# Editing an antibody against the BRCT domain of DNA ligase 3

The starting design was an antibody Fv modelled against the BRCT domain of human DNA ligase 3. All structures and binding outcomes here were computed, not measured.

Target sequence: VLLDIFTGVRLYLPPSTPDFSRLRRYFVAFDGDLVQEFDMTSATHVLGSRDKNPAAQQVSPEWIWACIRKRRLVAPC

Starting design: VH: QVQLVQSGAEVKKPGSSVKVSCKASGYTFTGYNISWVRQAPGQGLEYLGIISPFNDIANYNEKFKGRVTITADKSTSTAYMELSSLRSEDTAVYYCARLVVTYSRKSYRSAVWGQGTMVTVSS VL: DVVMTQSPLSLPVTLGQPASISCRSSQSLLSEYGDNLLYWFQQRPGQSPRRLIYEASNRDSGVPDRFSGSGSGTDFTLKISRVEAEDVGVYYCMQLRQLPFTFGQGTKLEIK

In silico complex, binder last:
């Protein structure tokens, strides 16, 4: 069974994000869930602006890689 | 197992309101949206709206012109749909459903429907 | 709103024969992630709807392999390779690409 690093994480990942395809592939492979733009208000995490969902945890592409390297959720850098 | 269990059938008079509950179990309630759909006797399915229990933001089908209100109670893992100013054409079975599919490789995150709640509006 | 148009609306079929249901959307259902957000549901008489196909072509768990979905963009098809008595019911396509979510009118499948 693959590591379930991102279980419970609902992420809005903008398609404009640099390295989008690789970020999407790895995030989903480790049990992350991507939400659509219309549904970003329900996201637990947002890569980029939180203007439409101030309650969400803002994260970066580097956070995704750091979690994978550490094999667990880490604090956002 | 993932379940959505709805409140029982209701008979209402025109002009009144109805509030249907939908209790979720078997999954993290705040991690998924709940949609409401209805079906008049012998007719097709009609979308009413959706709520995110994470932040209580709802979106409604404009056809209902502010007559529908959808809420969620995290403490009881229960969503509610209230329809006001009832008319006879609101007679229908009302369903809650977890329809929004997150992009995941785990198949257990499939759609789940409540059993339906018959609401009959008659004078 | 995205308009979903099914055809046929009534589909009498002889047991063991194939069935095909068309669903067309007024706008592309291709998401920003490259998936077609088109879903097929079956509603047996007296029951809640049940998802058969997600994202145009993927069968849900427990759905027999005689059911298949295909299509992309605006044109989608549900096929049943050999209709069985238990397949009687109404079939709906539904788009989840944008709010409000919308359904096709339904296709009533009957054994003749």

H: and L: mark the binder's heavy and light chains, target residues have no prefix, and numbering is sequential along each chain.

CDR-H3 lay along the target strand containing Asp33 and Leu34, with basic side chains reaching Asp31. CDR-H1 met Arg10 and Asp39, while CDR-H2 covered Thr41, Ser42 and Thr44. L:Tyr33 nestled against Phe20 and Leu34, and L:Phe101 against Phe38. Each mutant was compared with the parent sequence, the best design up to that point.

(1) H:N55H, H:I57S, H:T102Y and L:R97S replaced residues that held Thr41 and Asp33 and grazed Gln36 and Phe38. Once they were in the sequence, predicted affinity was far lower. The binder could not be placed reliably, so no contact explains the loss.

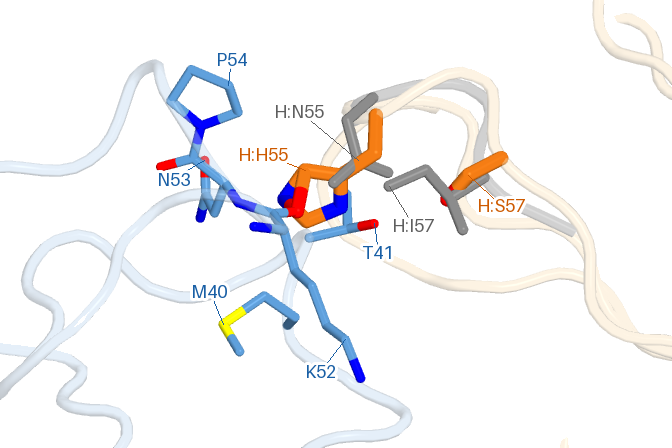
H:N55H and H:I57S near Thr41 and Asn53, with the old binder overlaid on the new pose: old side chains gray, new ones orange, target residues blue. Throughout, dashed lines are the polar contacts of just the one model drawn; the description keeps to bonds found in a majority of the models.

(2) H:Y32Q, H:R105V, L:L96H and L:L99M replaced an arginine resting on Val28 and three peripheral residues. They rendered the binder about equally potent in the model. H:Gln32 hydrogen-bonded to Arg10 while H:Val105 lost touch with the target, so gains and losses may have cancelled.

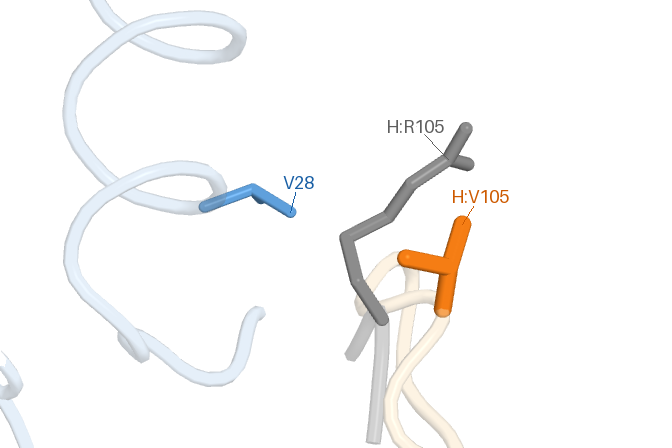
H:R105V beside Val28.

(3) H:G31S, H:N33D, H:I57E and H:K106R changed the partners of Arg10, Asp39, Thr41 and Asp31, respectively. Following these edits, the target was probably bound worse, according to the prediction. H:Asp33 put a negative charge beside Asp39 in place of a hydrogen bond, a plausible but unisolated cause.

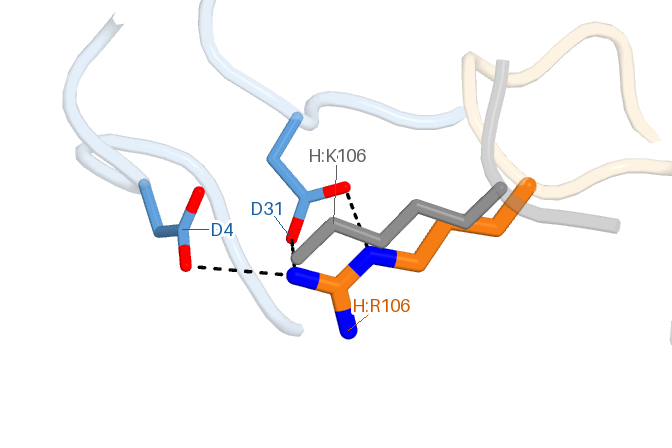
H:K106R with Asp4 and Asp31.

(4) H:G31Y and H:R109A replaced a glycine whose backbone bonded to Arg10 and an arginine paired with Asp31. The pair was computed to be affinity-neutral. The tyrosine lay against Thr7 and Gly8, and H:Arg105 took up a salt bridge to Asp31, perhaps covering for the missing arginine.

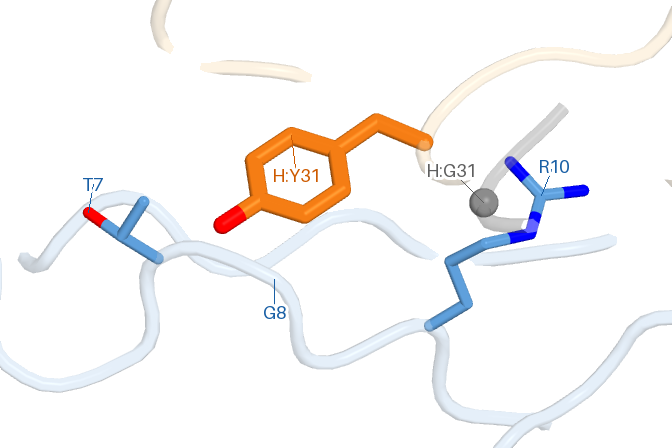
H:G31Y with Thr7, Gly8 and Arg10.

(5) H:Y32M, H:T102F and H:R105M altered neighbors of Arg10, Asp33 and Val28, while L:Y33W replaced a tyrosine bonded to the Leu13 and Val35 backbone. With these in place, predicted binding stayed level. The tryptophan lost those bonds, but H:Phe102 and H:Met105 offered nonpolar contact at Val35 and Ala29, which may have compensated.

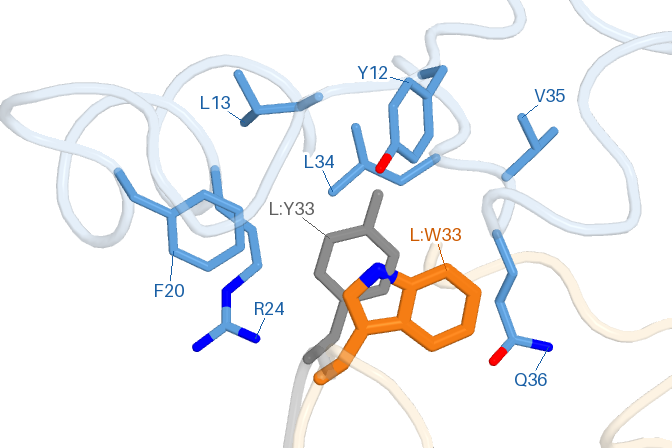
L:Y33W among Leu13, Phe20, Leu34, Val35 and Gln36.

(6) H:G31S and H:I57Y changed residues touching Arg10 and Thr41. Once both were in, expected affinity was unchanged. The serine only brushed the target, and the tyrosine leaned on Thr41 as isoleucine had, suggesting that extra bulk there added little.

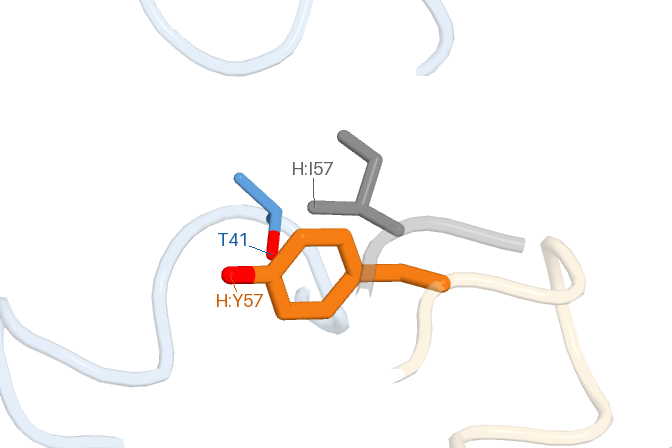
H:I57Y beside Thr41.

(7) H:G31D, H:Y32H and H:I57H varied the same positions plus a tyrosine skimming Arg10 and Asp33. They left the modelled binder neither more nor less potent. H:His57 added a hydrogen bond to Thr41, possibly offset by H:Lys106 losing its salt bridge to Asp31.

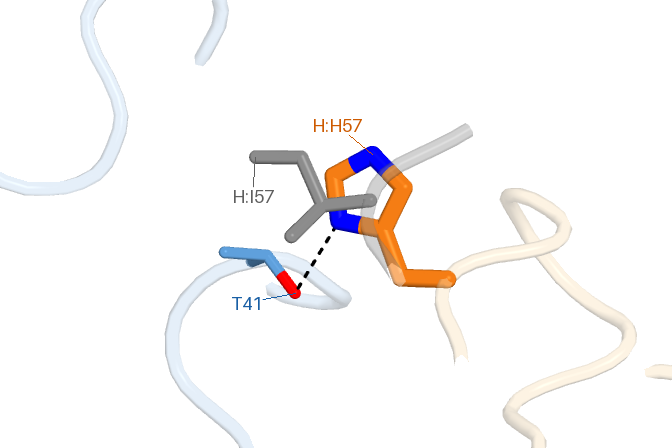
H:I57H beside Thr41.

(8) H:G31S, H:T102R, H:R105A and H:K106R changed the partners of Arg10, Asp33, Val28 and Asp31. Afterward, the target was predicted to be bound as well as by the parent sequence. H:Arg106 reached the Leu2 and Leu3 backbone, but H:Arg102 found no lasting partner and H:Tyr103 lost its backbone bond to Leu34, apparently an even trade.

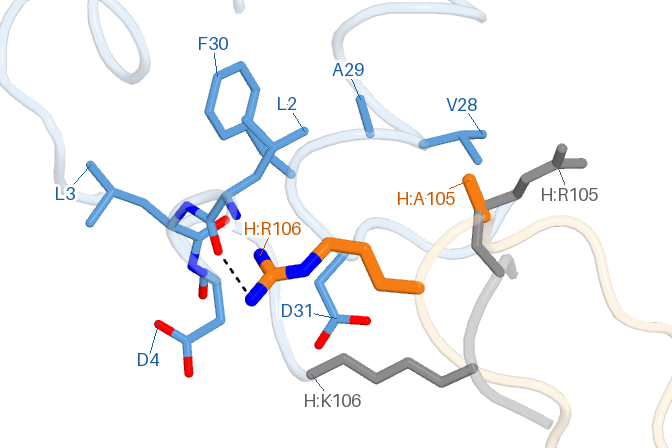
H:K106R and H:R105A with Leu2, Leu3, Val28 and Asp31.

(9) H:N33S and H:K106R replaced residues bonded to Asp39 and Asp31. This was an affinity-neutral change in the model. The shorter serine lost the Asp39 hydrogen bond, while the arginine bridged Asp4 and Asp31, perhaps balancing it.

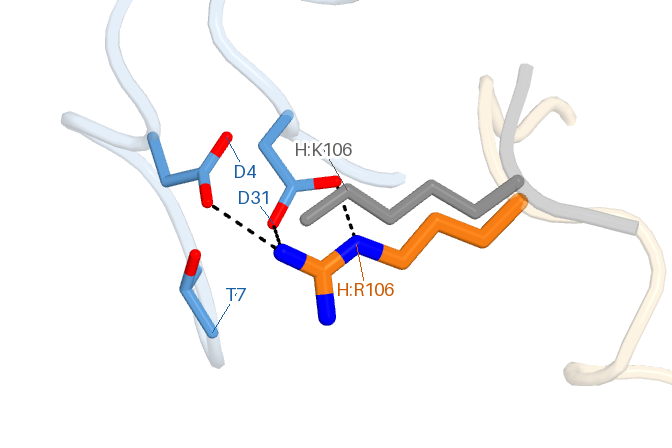
H:K106R with Asp4, Thr7 and Asp31.

(10) H:Y32D and H:N55S replaced the tyrosine skimming Arg10 and Asp33 and an asparagine bonded to the Thr41 backbone. With both in place, predicted binding rose, and this mutant became the parent sequence. H:Ser55 kept that bond, H:Ser52 gained one to the same backbone, and H:Arg105 paired with Asp31. H:Asp32 made no stable contact. Smaller side chains may have let the loops settle, though neither edit was tested alone.

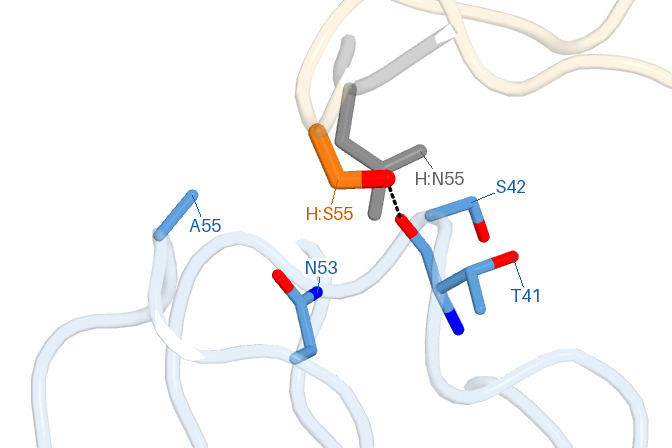
H:N55S with Thr41, Ser42, Asn53 and Ala55.

(11) H:F54Y and H:K106R altered a ring lying on Ala43, Thr44 and Ala55 and the lysine paired with Asp31. They rendered the binder no more or less potent by prediction. The tyrosine kept most of the ring's contacts, and the arginine's added bridge to Asp4 seemed to bring little.

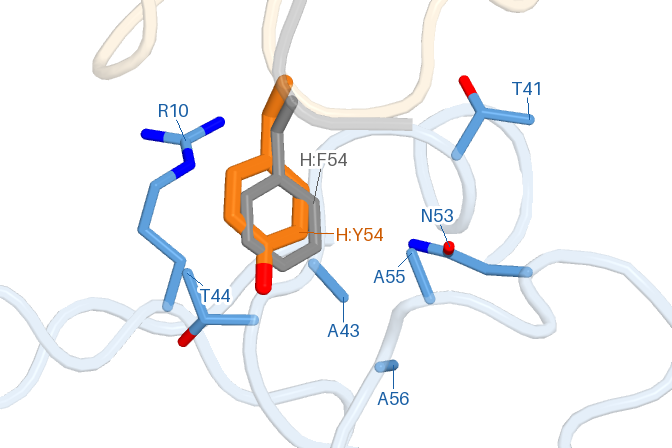
H:F54Y with Ala43, Thr44 and Ala55.

(12) H:S52Q and H:S104H enlarged serines bonded to Thr41 and Asp33, while L:R97L and L:Q98M changed residues grazing Phe38. Following these edits, the modelled target was bound slightly worse. H:Gln52 bonded to Asp39 and Thr41, and H:His104 to Asp31. However, H:Phe54 slipped off Ala43 and Ala55 and H:Ser55 lost its bond, suggesting crowding in CDR-H2.

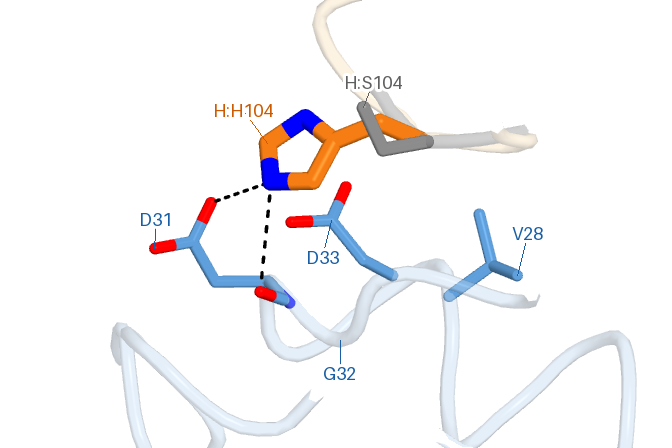
H:S104H with Val28, Asp31, Gly32 and Asp33.

(13) H:G31S, H:N33S and H:K106R changed residues bonded to Arg10, Asp39 and Asp31. The combination was predicted to be affinity-neutral. As in mutant 9, a new salt bridge to Asp4 may have offset the lost bond to Asp39.

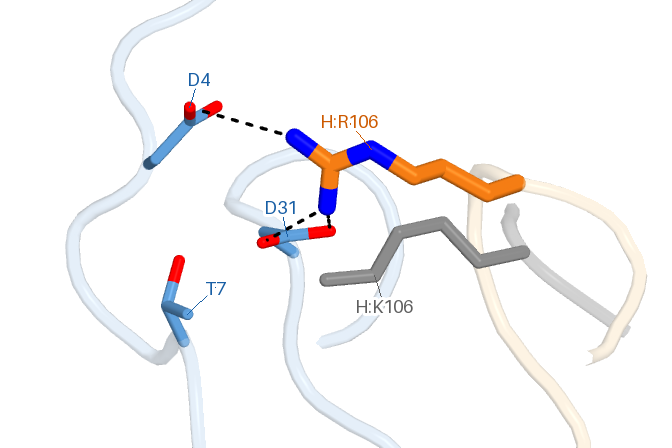
H:K106R near Asp4, Thr7 and Asp31.

(14) H:G31S, H:T102R and H:R105A replaced the glycine at Arg10, a threonine now only loosely touching the Asp33 strand, and an arginine bridging Asp4 and Asp31. With these in place, predicted binding rose sharply, and all three entered the parent sequence. Despite lying against the like-charged Arg10, H:Arg102 formed a salt bridge with Asp39 and a hydrogen bond with Ser42, while H:Ala105 rested on Val28. That reach to Asp39 may explain the gain, but it evidently depended on context, since mutant 8 included the same edits without it.

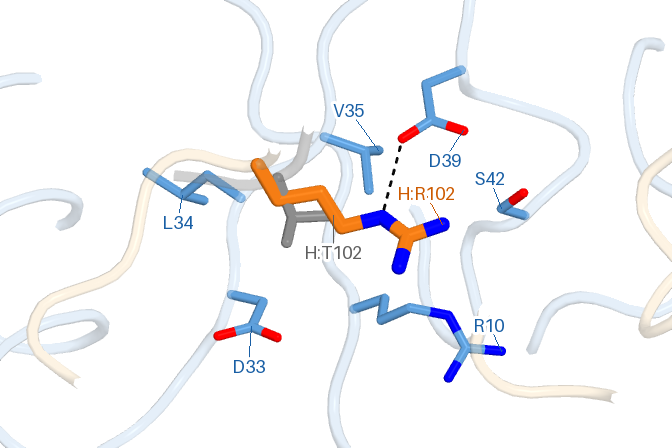
H:T102R with Arg10, Val35, Asp39 and Ser42.

(15) H:V100H replaced a valine lying against Phe38, while H:S31D, L:S31E and L:R97T changed residues brushing Arg10, Gln36 and Phe38. Once they were in, computed affinity was lower. H:Asp31 paired with Arg10 and L:Glu31 bonded to Gln36, but H:His100 left Phe38, and H:Asn33 and H:Ser52 lost their bonds to Ser42. Those losses likely outweighed the gains.

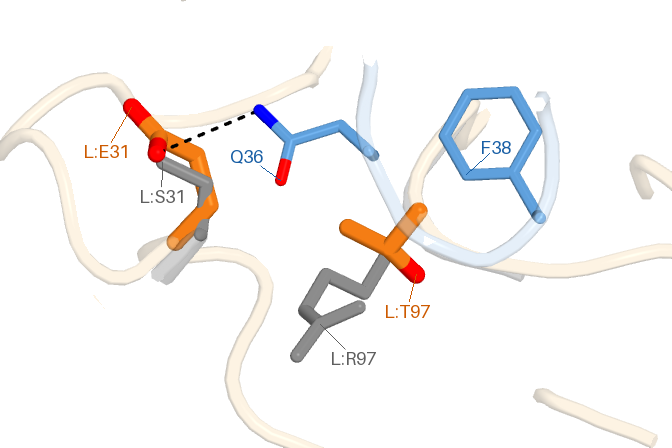
L:S31E and L:R97T with Gln36 and Phe38.

(16) H:D32Y, H:R102T and H:K106R replaced an unengaged aspartate, the arginine holding Asp39 and Ser42, and the lysine at Asp31. They rendered the binder far less potent in the prediction. H:Thr102 bonded to Arg10, H:Tyr32 grazed it, and H:Arg106 turned toward Leu2 and Asp4. Giving up the salt bridges to Asp39 and Asp31 may have hurt, as may restoring the tyrosine.

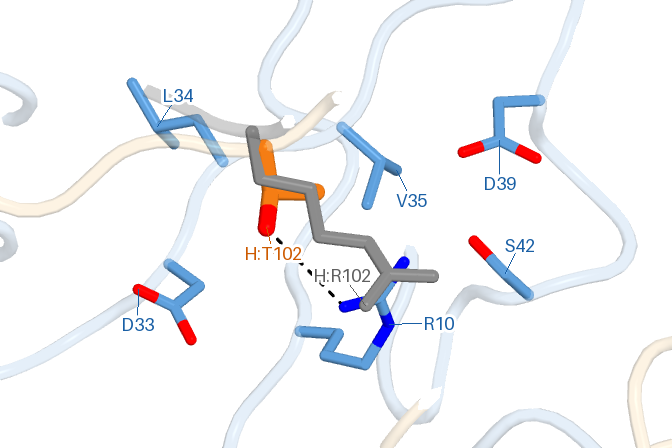
H:R102T with Arg10, Leu34, Val35 and Asp39.

(17) H:R102T and H:A105R changed the partners of Asp39 and Val28, while L:S31G and L:D35N replaced a serine brushing Gln36 and an aspartate with no stable contact. Following these edits, the target was predicted to be bound better than by the parent sequence, and all four were kept. H:Thr102 rested on Asp33, H:Arg105 bridged Asp4 and Asp31 while lying across Val28 and Ala29, and both new light-chain residues skimmed Gln36. The heavy-chain edits restored starting residues, so the light-chain pair may have mattered, perhaps through added flexibility or less negative charge near an acidic surface. Their faint contacts do not settle it.

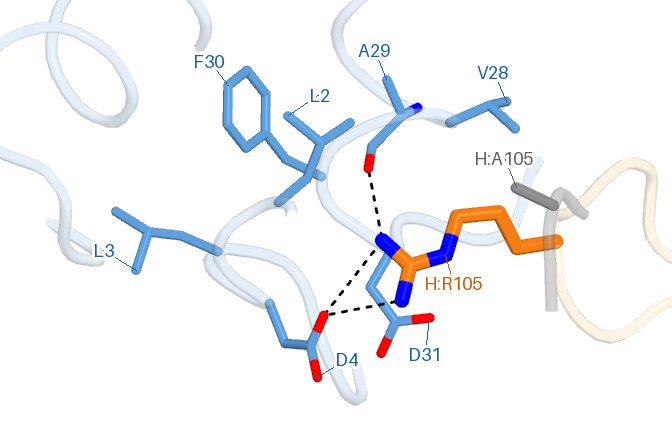
H:A105R with Asp4, Val28, Ala29 and Asp31.

Mutant 17 was the best overall and was predicted to bind far better than the start. It differed from the start by H:G31S, H:Y32D, H:N55S, L:S31G and L:D35N.

Final design: VH: QVQLVQSGAEVKKPGSSVKVSCKASGYTFTSDNISWVRQAPGQGLEYLGIISPFSDIANYNEKFKGRVTITADKSTSTAYMELSSLRSEDTAVYYCARLVVTYSRKSYRSAVWGQGTMVTVSS VL: DVVMTQSPLSLPVTLGQPASISCRSSQSLLGEYGNNLLYWFQQRPGQSPRRLIYEASNRDSGVPDRFSGSGSGTDFTLKISRVEAEDVGVYYCMQLRQLPFTFGQGTKLEIK

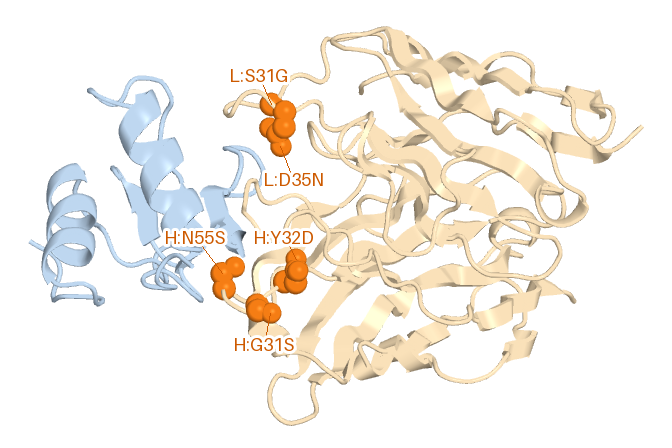
The final complex, with the target pale blue, the binder pale orange and side chains that differ from the start as orange spheres.

Against this target, the predictions favored an aromatic core bordered by polar contacts. H:Tyr103 and L:Tyr33 covered Arg24 and Leu34 and bonded to the target's backbone, H:Phe54 lay over Ala43 and Thr44, and H:Val101, L:Leu99 and L:Phe101 surrounded Phe38. Small serines at H:52 and H:55 suited the Thr41 backbone, neutral H:Asn33 suited Asp39, and the CDR-H1 backbone held Arg10.

They also favored basic CDR-H3 side chains that reached the target's aspartates: H:Lys106 at Asp31, together with either H:Arg105 at Asp4 and Asp31 or H:Arg102 at Asp39. Arginine at H:106 often added contacts but never appeared in an improved mutant. Although the evidence came from combined edits, the predictions argued against an acid facing Asp39, extra bulk at H:52 or H:55, and a polar replacement for the valine beside Phe38.